Engineer: How does a nanobody hold a surface where charged side chains crowd around hydrophobic ones? That is the problem at this site on RNA 2',3'-cyclic phosphodiesterase.

The target is: MTIEASGIRAFIAIELPDAVKKELGELQKKLSVAPERGIKWVAPDGIHLTLKFLGGVTPDCIEPVKQALTRATEGIKPFELEIRNLGAFPNLRRLVMVWCGLTGDLEHLNQLRKKVEEHISPMGFPPEKSPFSPHLILERLKENISPMARQSLSEKLAATNYHPGLRIPVTSISLMQSHLLSSGAVYKRLAVFPLKKW

The starting nanobody, numbered sequentially, is: QVQLVESGGGLVQPGGSLRLSCAASRSISYAFSTGWYRQAPGKERESVASHYFDDEIDYADSVKGRFTISRDNAKNTVYLQMNSLKPEDTAVYYCTTLLFDEDERSWGQGTQVTVSS

The predicted pose of the binder on its target:
């Protein structure tokens, strides 16, 4: 399926509690290294757990997507996740991204991911094969990062046992839109889909 | 390693537009990042646009609102639409990707863009 260039950039996500976003912002400060050239921090308000990217979505597809998400959430009870651990993609030596991990009820998270995929993929959004466990992206690195900064960040990540004890109650999923403005990316919630208690 | 071949560079007047293409020798759908970098004479190579596997796109501040990265996965091709070009956009532009199944980032040979009246 080809993504239309003029459509709405959309994705499906679990949004984070404010307390978790605040904690992740403090973590980002602790992970700061110098020189900062080539390091792009994810704004705490923009950190979320993405379930599926849709890319460009035409306005005509928005209501069908909403209907599919309503069906995808049926039969999935609310559950909890916990932020824990730090890592890097692809690895500490070749850092492109830094992430915070998720633990807790991963079985229900995987069930939810599967349901979203089952209902959304047939609409022309083919599966995205990700080799990675659930994660929250904290920062992205450019190739012009200094070797000193890359080494310092790698050492901080290797030395950090991140266990803040914060939980994420997952009671809904959101259909989100992203806008790229001159000031950066801005996110808008298009719809919310509560998990079925039954 | 994937092979990347850029095209679409050239000479253009200030205010003009160019569209760069980067043909990949195989699928680039599963990449940690794919994007465009540029290097002007006597300067360090800098990021222009990066598209990450989590579908986030980052642009250099100097090009926001003027440049747009896109890709066509069926054609294994990445594009950089460059509008409202300025003399300071003059550089060699490189396509780059780091695929999930490769050990090193791949780079194209670059294509020259010159913005001059």
């Amino acid at each position: 399926m080809t993504i239309e260039a003029s459509g709405i950039r959309a994705f499906i996500a679990i949004e984070l509690p404010d307390a978790v976003k605040k904690e992740l912002g403090e973590l980002q400060k602790k992970l700061s290294v110098a020189p900062e050239r080539g390091i792009k921090w994810v704004a705490p308000d923009g950190i979320h757990l993405t379930l599926k990217f849709l890319g460009g979505v035409t306005p005509d597809c928005i209501e069908p997507v909403k209907q599919a998400l309503t069906r995808a959430t049926e039969g999935i009870k609310p559950f909890e996740l916990e932020i824990r651990n730090l890592g890097a993609f692809p690895n500490l030596r070749r850092l492109v991204m830094v992430w915070c991990g998720l633990t807790g009820d991963l079985e229900h998270l995987n069930q939810l991911r599967k349901k979203v995929e089952e209902h959304i993929s047939p609409m022309g959004f083919p599966p995205e094969k990700s080799p990675f466990s659930p994660h929250l992206i904290l920062e992205r690195l450019k190739e012009n990062i200094s070797p000193m900064a890359r080494q310092s960040l790698s050492e901080k990540l290797a030395a950090t046992n991140y266990h803040p004890g914060l939980r994420i109650p997952v009671t809904s999923i959101s259909l989100m839109q992203s806008h790229l403005l001159s000031s950066g990316a801005v996110y808008k919630r298009l719809a919310v889909f509560p998990l079925k208690k039954w | 390693q994937v092979q990347l071949v850029e095209s679409g560079g050239g000479l253009v007047q200030p205010g003009g537009s160019l569209r760069l293409s980067c043909a990949a020798s195989r699928s680039i759908s599963y990449a940690f990042s794919t994007g465009w970098y540029r290097q002007a004479p006597g300067k360090e190579r800098e990021s222009v646009a990066s598209h990450y596997f989590d579908d986030e796109i980052d642009y250099a501040d100097s090009v926001k609102g003027r440049f747009t990265i896109s890709r066509d996965n069926a054609k294994n091709t990445v594009y950089l639409q460059m509008n409202s070009l300025k003399p300071e956009d003059t550089a060699v532009y490189y396509c780059t990707t780091l695929l999930f199944d490769e050990d090193e980032r791949s780079w194209g040979q670059g294509t020259q863009v010159t913005v001059s009246s």

Analyst: Every structure and outcome here is computed by comparing modelled interfaces, and none is measured.

Engineer: Take the binder's CDR2 swaps Tyr52→Phe and Phe53→Leu. Tyr52 touches target Val96, Met97 and Arg140; Phe53 touches target Phe89, Met97, Phe132 and His135.

Analyst: The pair is computed to be favorable and becomes the working design. Phe52 keeps only Arg140, and Leu53 loses His135. Binder Tyr30 gains contacts with target Ser130 and Pro131, so the benefit may be indirect.

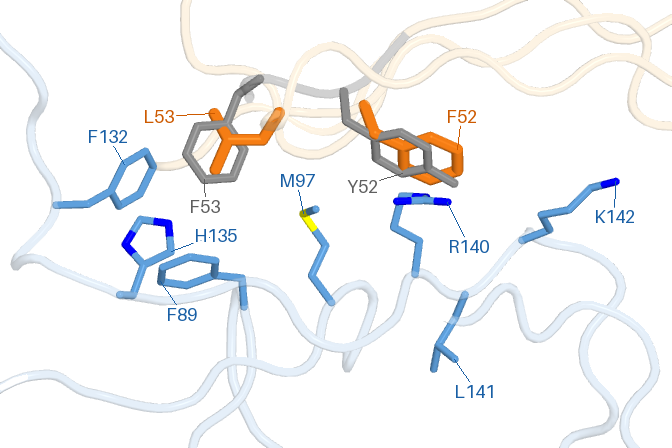
Phe53→Leu and Tyr52→Phe near target Phe89, Met97 and Arg140, with old side chains gray, new ones orange and the target blue. Here and below, any dashes link polar atoms that lie close in one sampled model; some don't hold up in repeat predictions, and the text doesn't count them.

Engineer: What about Phe52→Trp, Ile57→Thr and Phe100→Trp? The old residues meet the target at Arg140, at Leu180, and at Pro131 and Phe132, respectively.

Analyst: This trial is computed to be favorable, and all three carry forward. Thr57 and Trp100 keep those partners, while Trp52 adds target Met97 and Lys142. Its broader ring may help, though no swap is isolated.

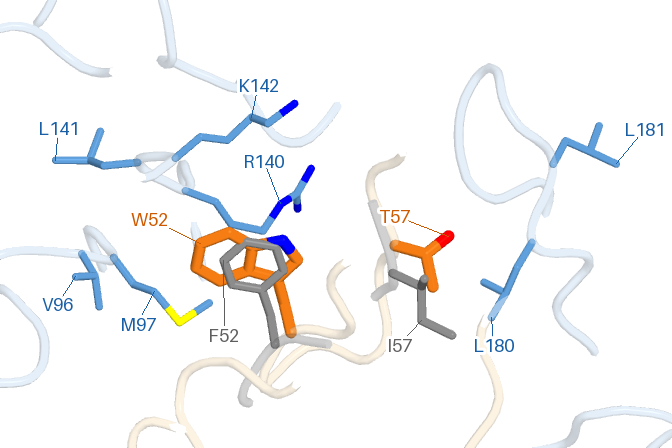
Phe52→Trp and Ile57→Thr beside target Met97, Arg140, Lys142 and Leu180.

Engineer: And Tyr30→Leu, Asp55→Phe and Tyr59→His? Tyr30 lines target Lys129 through Phe132, hydrogen-bonding to Ser130's backbone. Asp55 pairs with target Arg9 and touches target Phe53; Tyr59 grazes target Lys142.

Analyst: They are computed to be strongly unfavorable, with no reliable binding pose. Giving up a hydrogen bond and a salt bridge together may explain it.

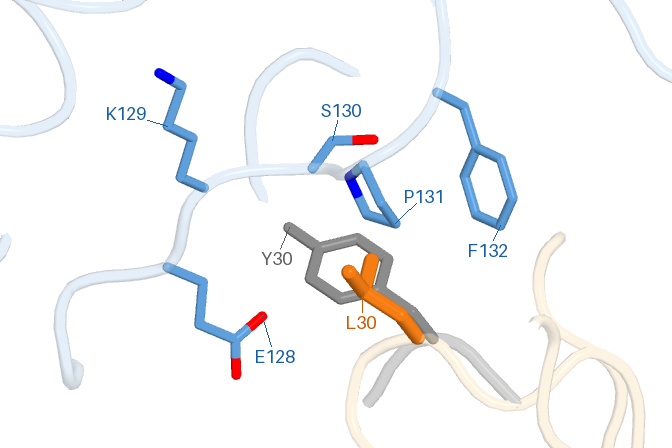
Tyr30→Leu overlaid on the earlier pose, beside target Glu128 through Phe132.

Engineer: Suppose Tyr30→Gly and Asp55→Gly come with Phe32→Leu. Binder Phe32 sits against target Phe89, Pro90, Val96, Met97 and Phe132.

Analyst: That combination is computed to be unfavorable. Gly30 hardly reaches the target, Leu32 loses Val96 and Met97, and Gly55 holds Arg9 only through a backbone hydrogen bond. The smaller residues probably cover too little.

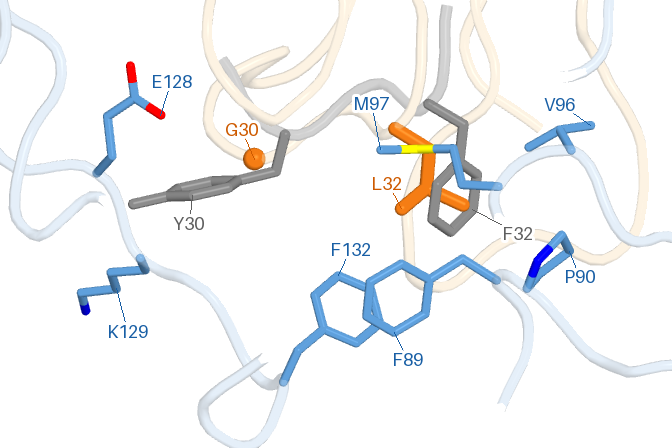
Phe32→Leu and Tyr30→Gly near target Phe89, Val96, Met97 and Phe132.

Engineer: How do Asp54→Glu and Tyr59→Arg fare? Asp54 touches target Ile137 and salt-bridges target Arg140; Tyr59 skims Lys142.

Analyst: The result is computed to be markedly unfavorable, and the placement becomes uncertain. Glutamate may be too long here, or arginine may repel the target's lysine.

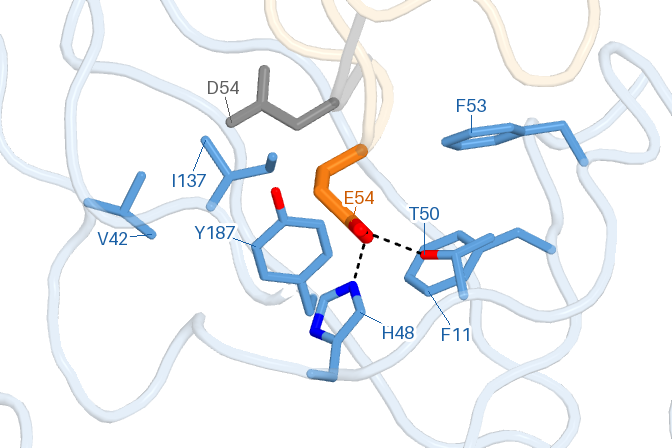
Asp54→Glu with target Phe53, Ile137 and Tyr187.

Engineer: What of Tyr30→Met and Asp55→Glu, again changing the partners of the target's Ser130 loop and Arg9?

Analyst: Together they are computed to be unfavorable. Met30 touches only Ser130 and Pro131, without the hydrogen bond. Glu55 bonds to Arg9 through its backbone but loses the salt bridge and nears target Glu128, where like charges probably repel.

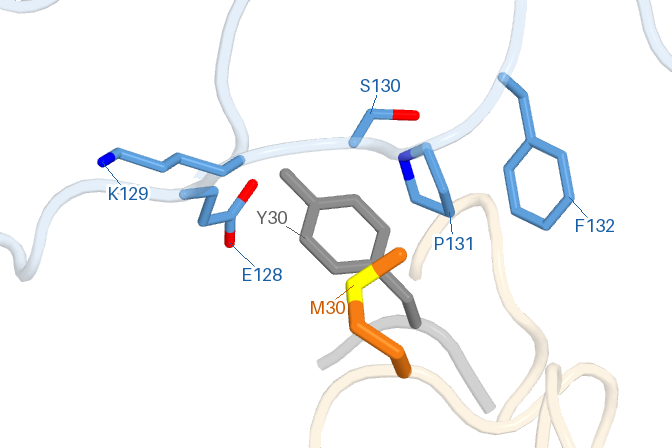
Tyr30→Met beside target Glu128 through Phe132.

Engineer: Consider Asp58→Glu and Arg105→Met. Asp58 rests on target Lys142, and Arg105 salt-bridges target Glu143.

Analyst: These are computed to be highly unfavorable, leaving no trustworthy pose. Methionine cannot form that salt bridge, a plausible cause.

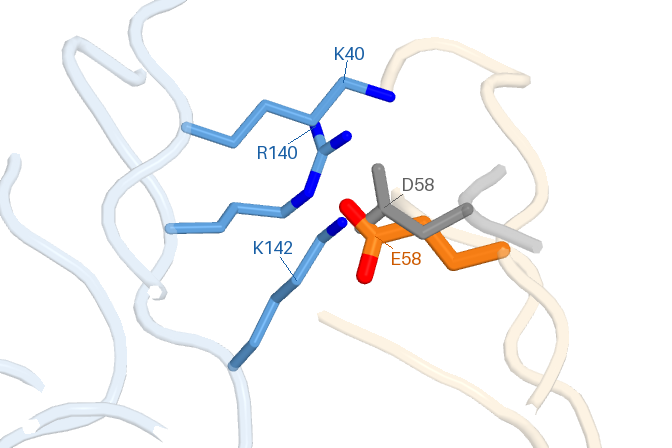
Asp58→Glu near target Lys40, Arg140 and Lys142.

Engineer: And Trp52→Arg, Asp58→Leu and Leu98→Val? On the target, Trp52 covers Met97, Arg140 and Lys142, Asp58 touches Lys142, and Leu98 touches Val96.

Analyst: The set is computed to be very unfavorable, and no dependable complex emerges. Adding a positive charge and removing a negative one probably suits this basic patch poorly.

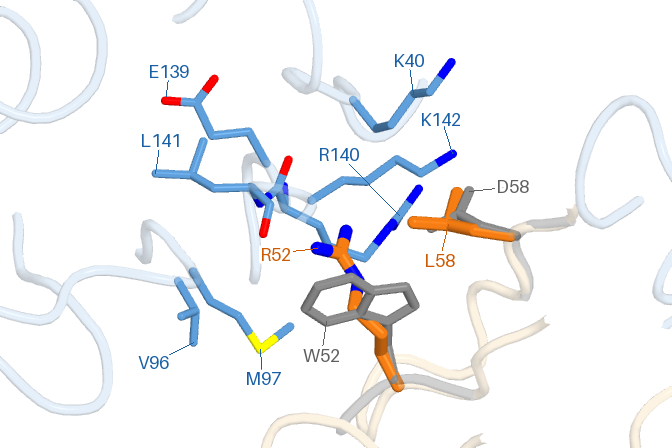
Trp52→Arg and Asp58→Leu overlaid on the earlier pose, near target Met97, Arg140 and Lys142.

Engineer: What happens with Ser29→Tyr and Trp52→Met? Ser29 has no lasting target contact, while Trp52 spans Met97, Arg140 and Lys142.

Analyst: Their joint effect is computed to be strongly unfavorable. Tyr29 reaches the target's Phe53 backbone and Pro126, and Met52 loses Lys142. The binder shifts and its Tyr30 loses the Ser130 hydrogen bond, which may be the cost.

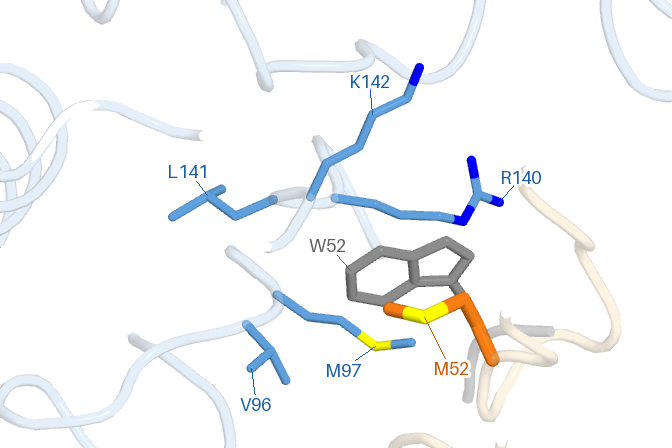
Trp52→Met beside target Met97, Arg140 and Lys142.

Engineer: How about Arg105→Ser alone, at the salt bridge to target Glu143?

Analyst: Even alone, it is computed to be heavily unfavorable, with no credible pose. Serine, like methionine, is uncharged, suggesting that this ion pair anchors CDR3.

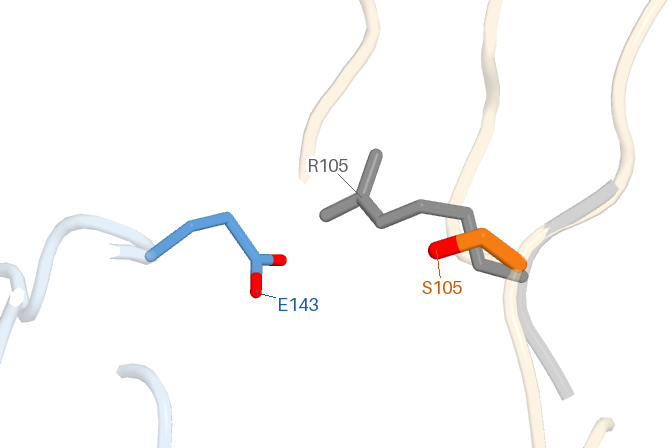
Arg105→Ser overlaid on the earlier pose, with target Glu143.

Engineer: And Ser29→Tyr alone, where serine makes no stable contact?

Analyst: This swap is computed to be favorable and joins the working design. Tyr29 hydrogen-bonds to the backbone of target Phe53 and packs against that residue and Glu128, apparently extending the interface. Binder Tyr37 also gains a hydrogen bond to target Glu143. That implicates Met52 in the earlier pairing's loss.

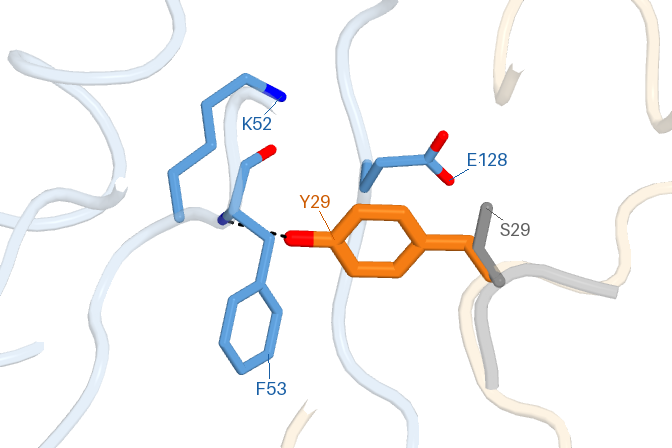
Ser29→Tyr beside target Lys52, Phe53 and Glu128.

Engineer: Take Asp58→Trp and Trp100→Ile. Asp58 now only brushes target Lys40, Arg140 and Lys142; Trp100 lies on target Pro131 and Phe132.

Analyst: A large unfavorable change is computed. Trp58 meets Lys142, Ile100 loses Pro131, and the binder moves, costing Tyr29 its packing and Tyr30 its hydrogen bond. Either added bulk or the missing ring could be responsible.

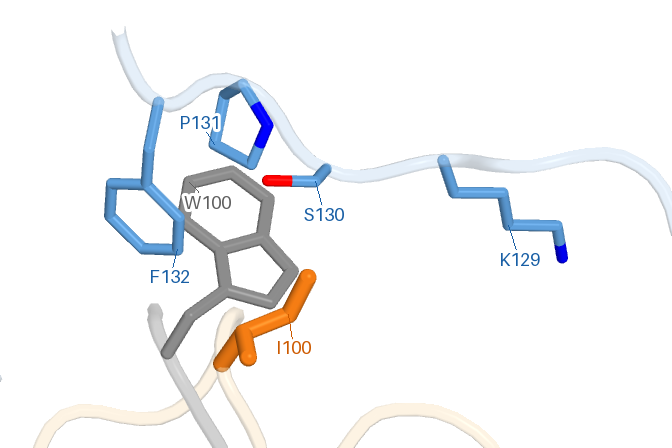
Trp100→Ile beside target Lys129 through Phe132.

Engineer: What about Trp52→Val and Asp58→Glu? Trp52 now contacts target Met97 and Arg140, and Asp58 has those same glancing contacts.

Analyst: The pair is computed to be unfavorable. In a different pose, Val52 keeps only Arg140. Glu58 salt-bridges Arg140, touches Lys142 and bonds to target Glu143's backbone, but sits near its negative charge. Repulsion and lost packing may outweigh the new bonds.

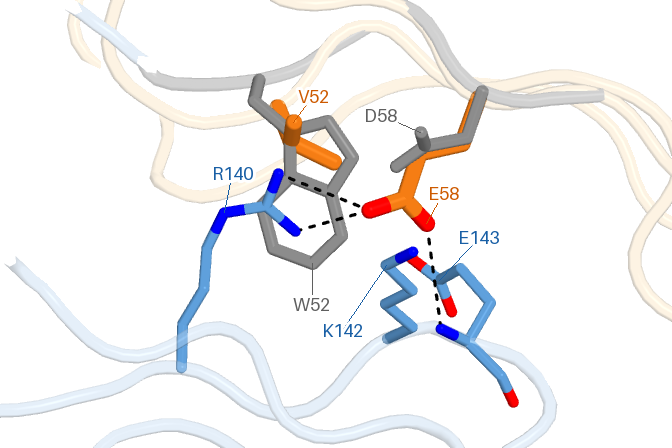
Asp58→Glu and Trp52→Val near target Arg140, Lys142 and Glu143, with the old binder overlaid on the new pose.

Engineer: And Tyr30→Ala? The tyrosine now spans target Glu128 through Phe132, still bonded to Ser130's backbone.

Analyst: It is computed to be severely unfavorable. Ala30 scarcely meets the loop, and binder Phe32 and Leu53 both lose target Phe132, so tyrosine seems to support its neighbors. The contacts don't explain why the earlier glycine combination suffers less.

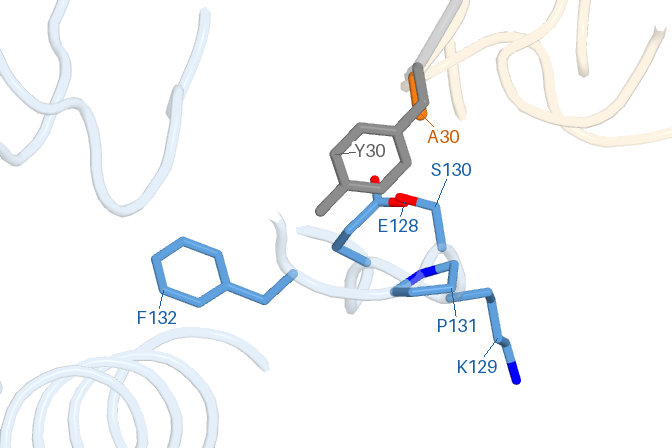
Tyr30→Ala beside target Glu128 through Phe132.

Engineer: How do Leu53→Val and Asp103→Ala fare? Leu53 nestles against target Phe89, Met97 and Phe132; Asp103 makes a backbone hydrogen bond with target Arg94.

Analyst: The outcome is computed to be sharply unfavorable, and the pose is unresolved. Valine may fall short of the hydrophobic patch, or alanine may unsettle CDR3.

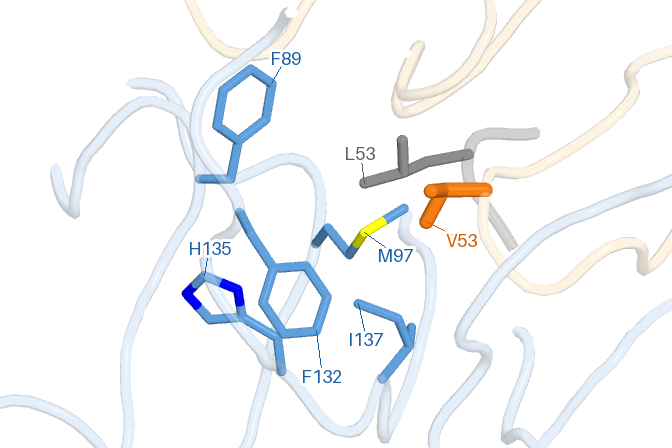
Leu53→Val near target Phe89, Met97 and Phe132.

Engineer: Consider Trp52→Leu, Asp54→Gly and Glu56→Ala. All three old residues contact target Arg140, Asp54 by a salt bridge, and Glu56 also hydrogen-bonds to target Tyr187.

Analyst: This trial is computed to be strongly unfavorable, without a convincing pose. Stripping a ring and two acids from around one arginine is the likely reason.

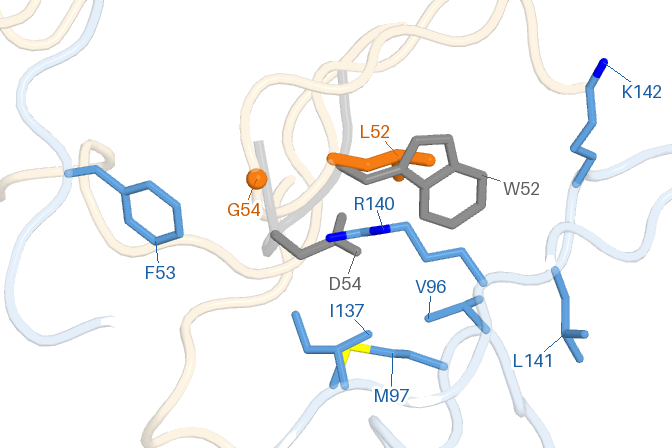
Trp52→Leu and Asp54→Gly near target Met97, Ile137 and Arg140.

Engineer: Which design comes out best?

Analyst: The one carrying Ser29→Tyr, Tyr52→Trp, Phe53→Leu, Ile57→Thr and Phe100→Trp. It is computed to be far more favorable than the start, with a confidently predicted interface.

Its sequence is: QVQLVESGGGLVQPGGSLRLSCAASRSIYYAFSTGWYRQAPGKERESVASHWLDDETDYADSVKGRFTISRDNAKNTVYLQMNSLKPEDTAVYYCTTLLWDEDERSWGQGTQVTVSS

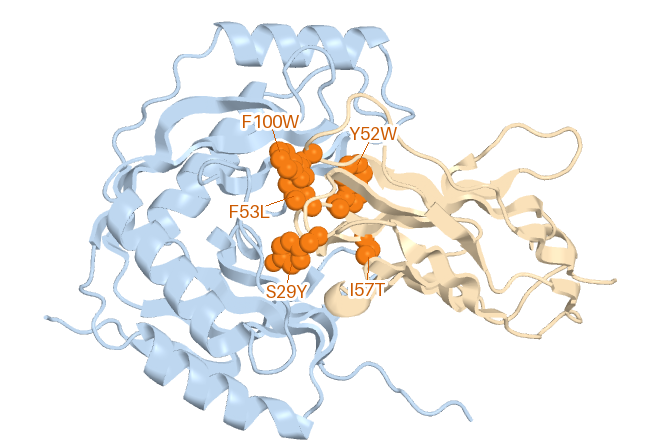
The final complex, with the target pale blue, the binder pale orange and side chains changed from the start as orange spheres.

Engineer: So what does this target want from a binder?

Analyst: The predictions favor binder Tyr29 against target Phe53, Tyr30 along the target's Ser130 loop, and Arg105 opposite target Glu143, each supported by a single swap. Combined swaps suggest keeping binder Phe32, Leu53 and Trp100 around target Phe132, a large aromatic at binder position 52 against target Met97 and Arg140, and short acids, binder Asp54 and Asp55, facing target Arg140 and Arg9. They argue against shrinking the aromatic anchors, neutralizing the salt bridges, or placing like charges together.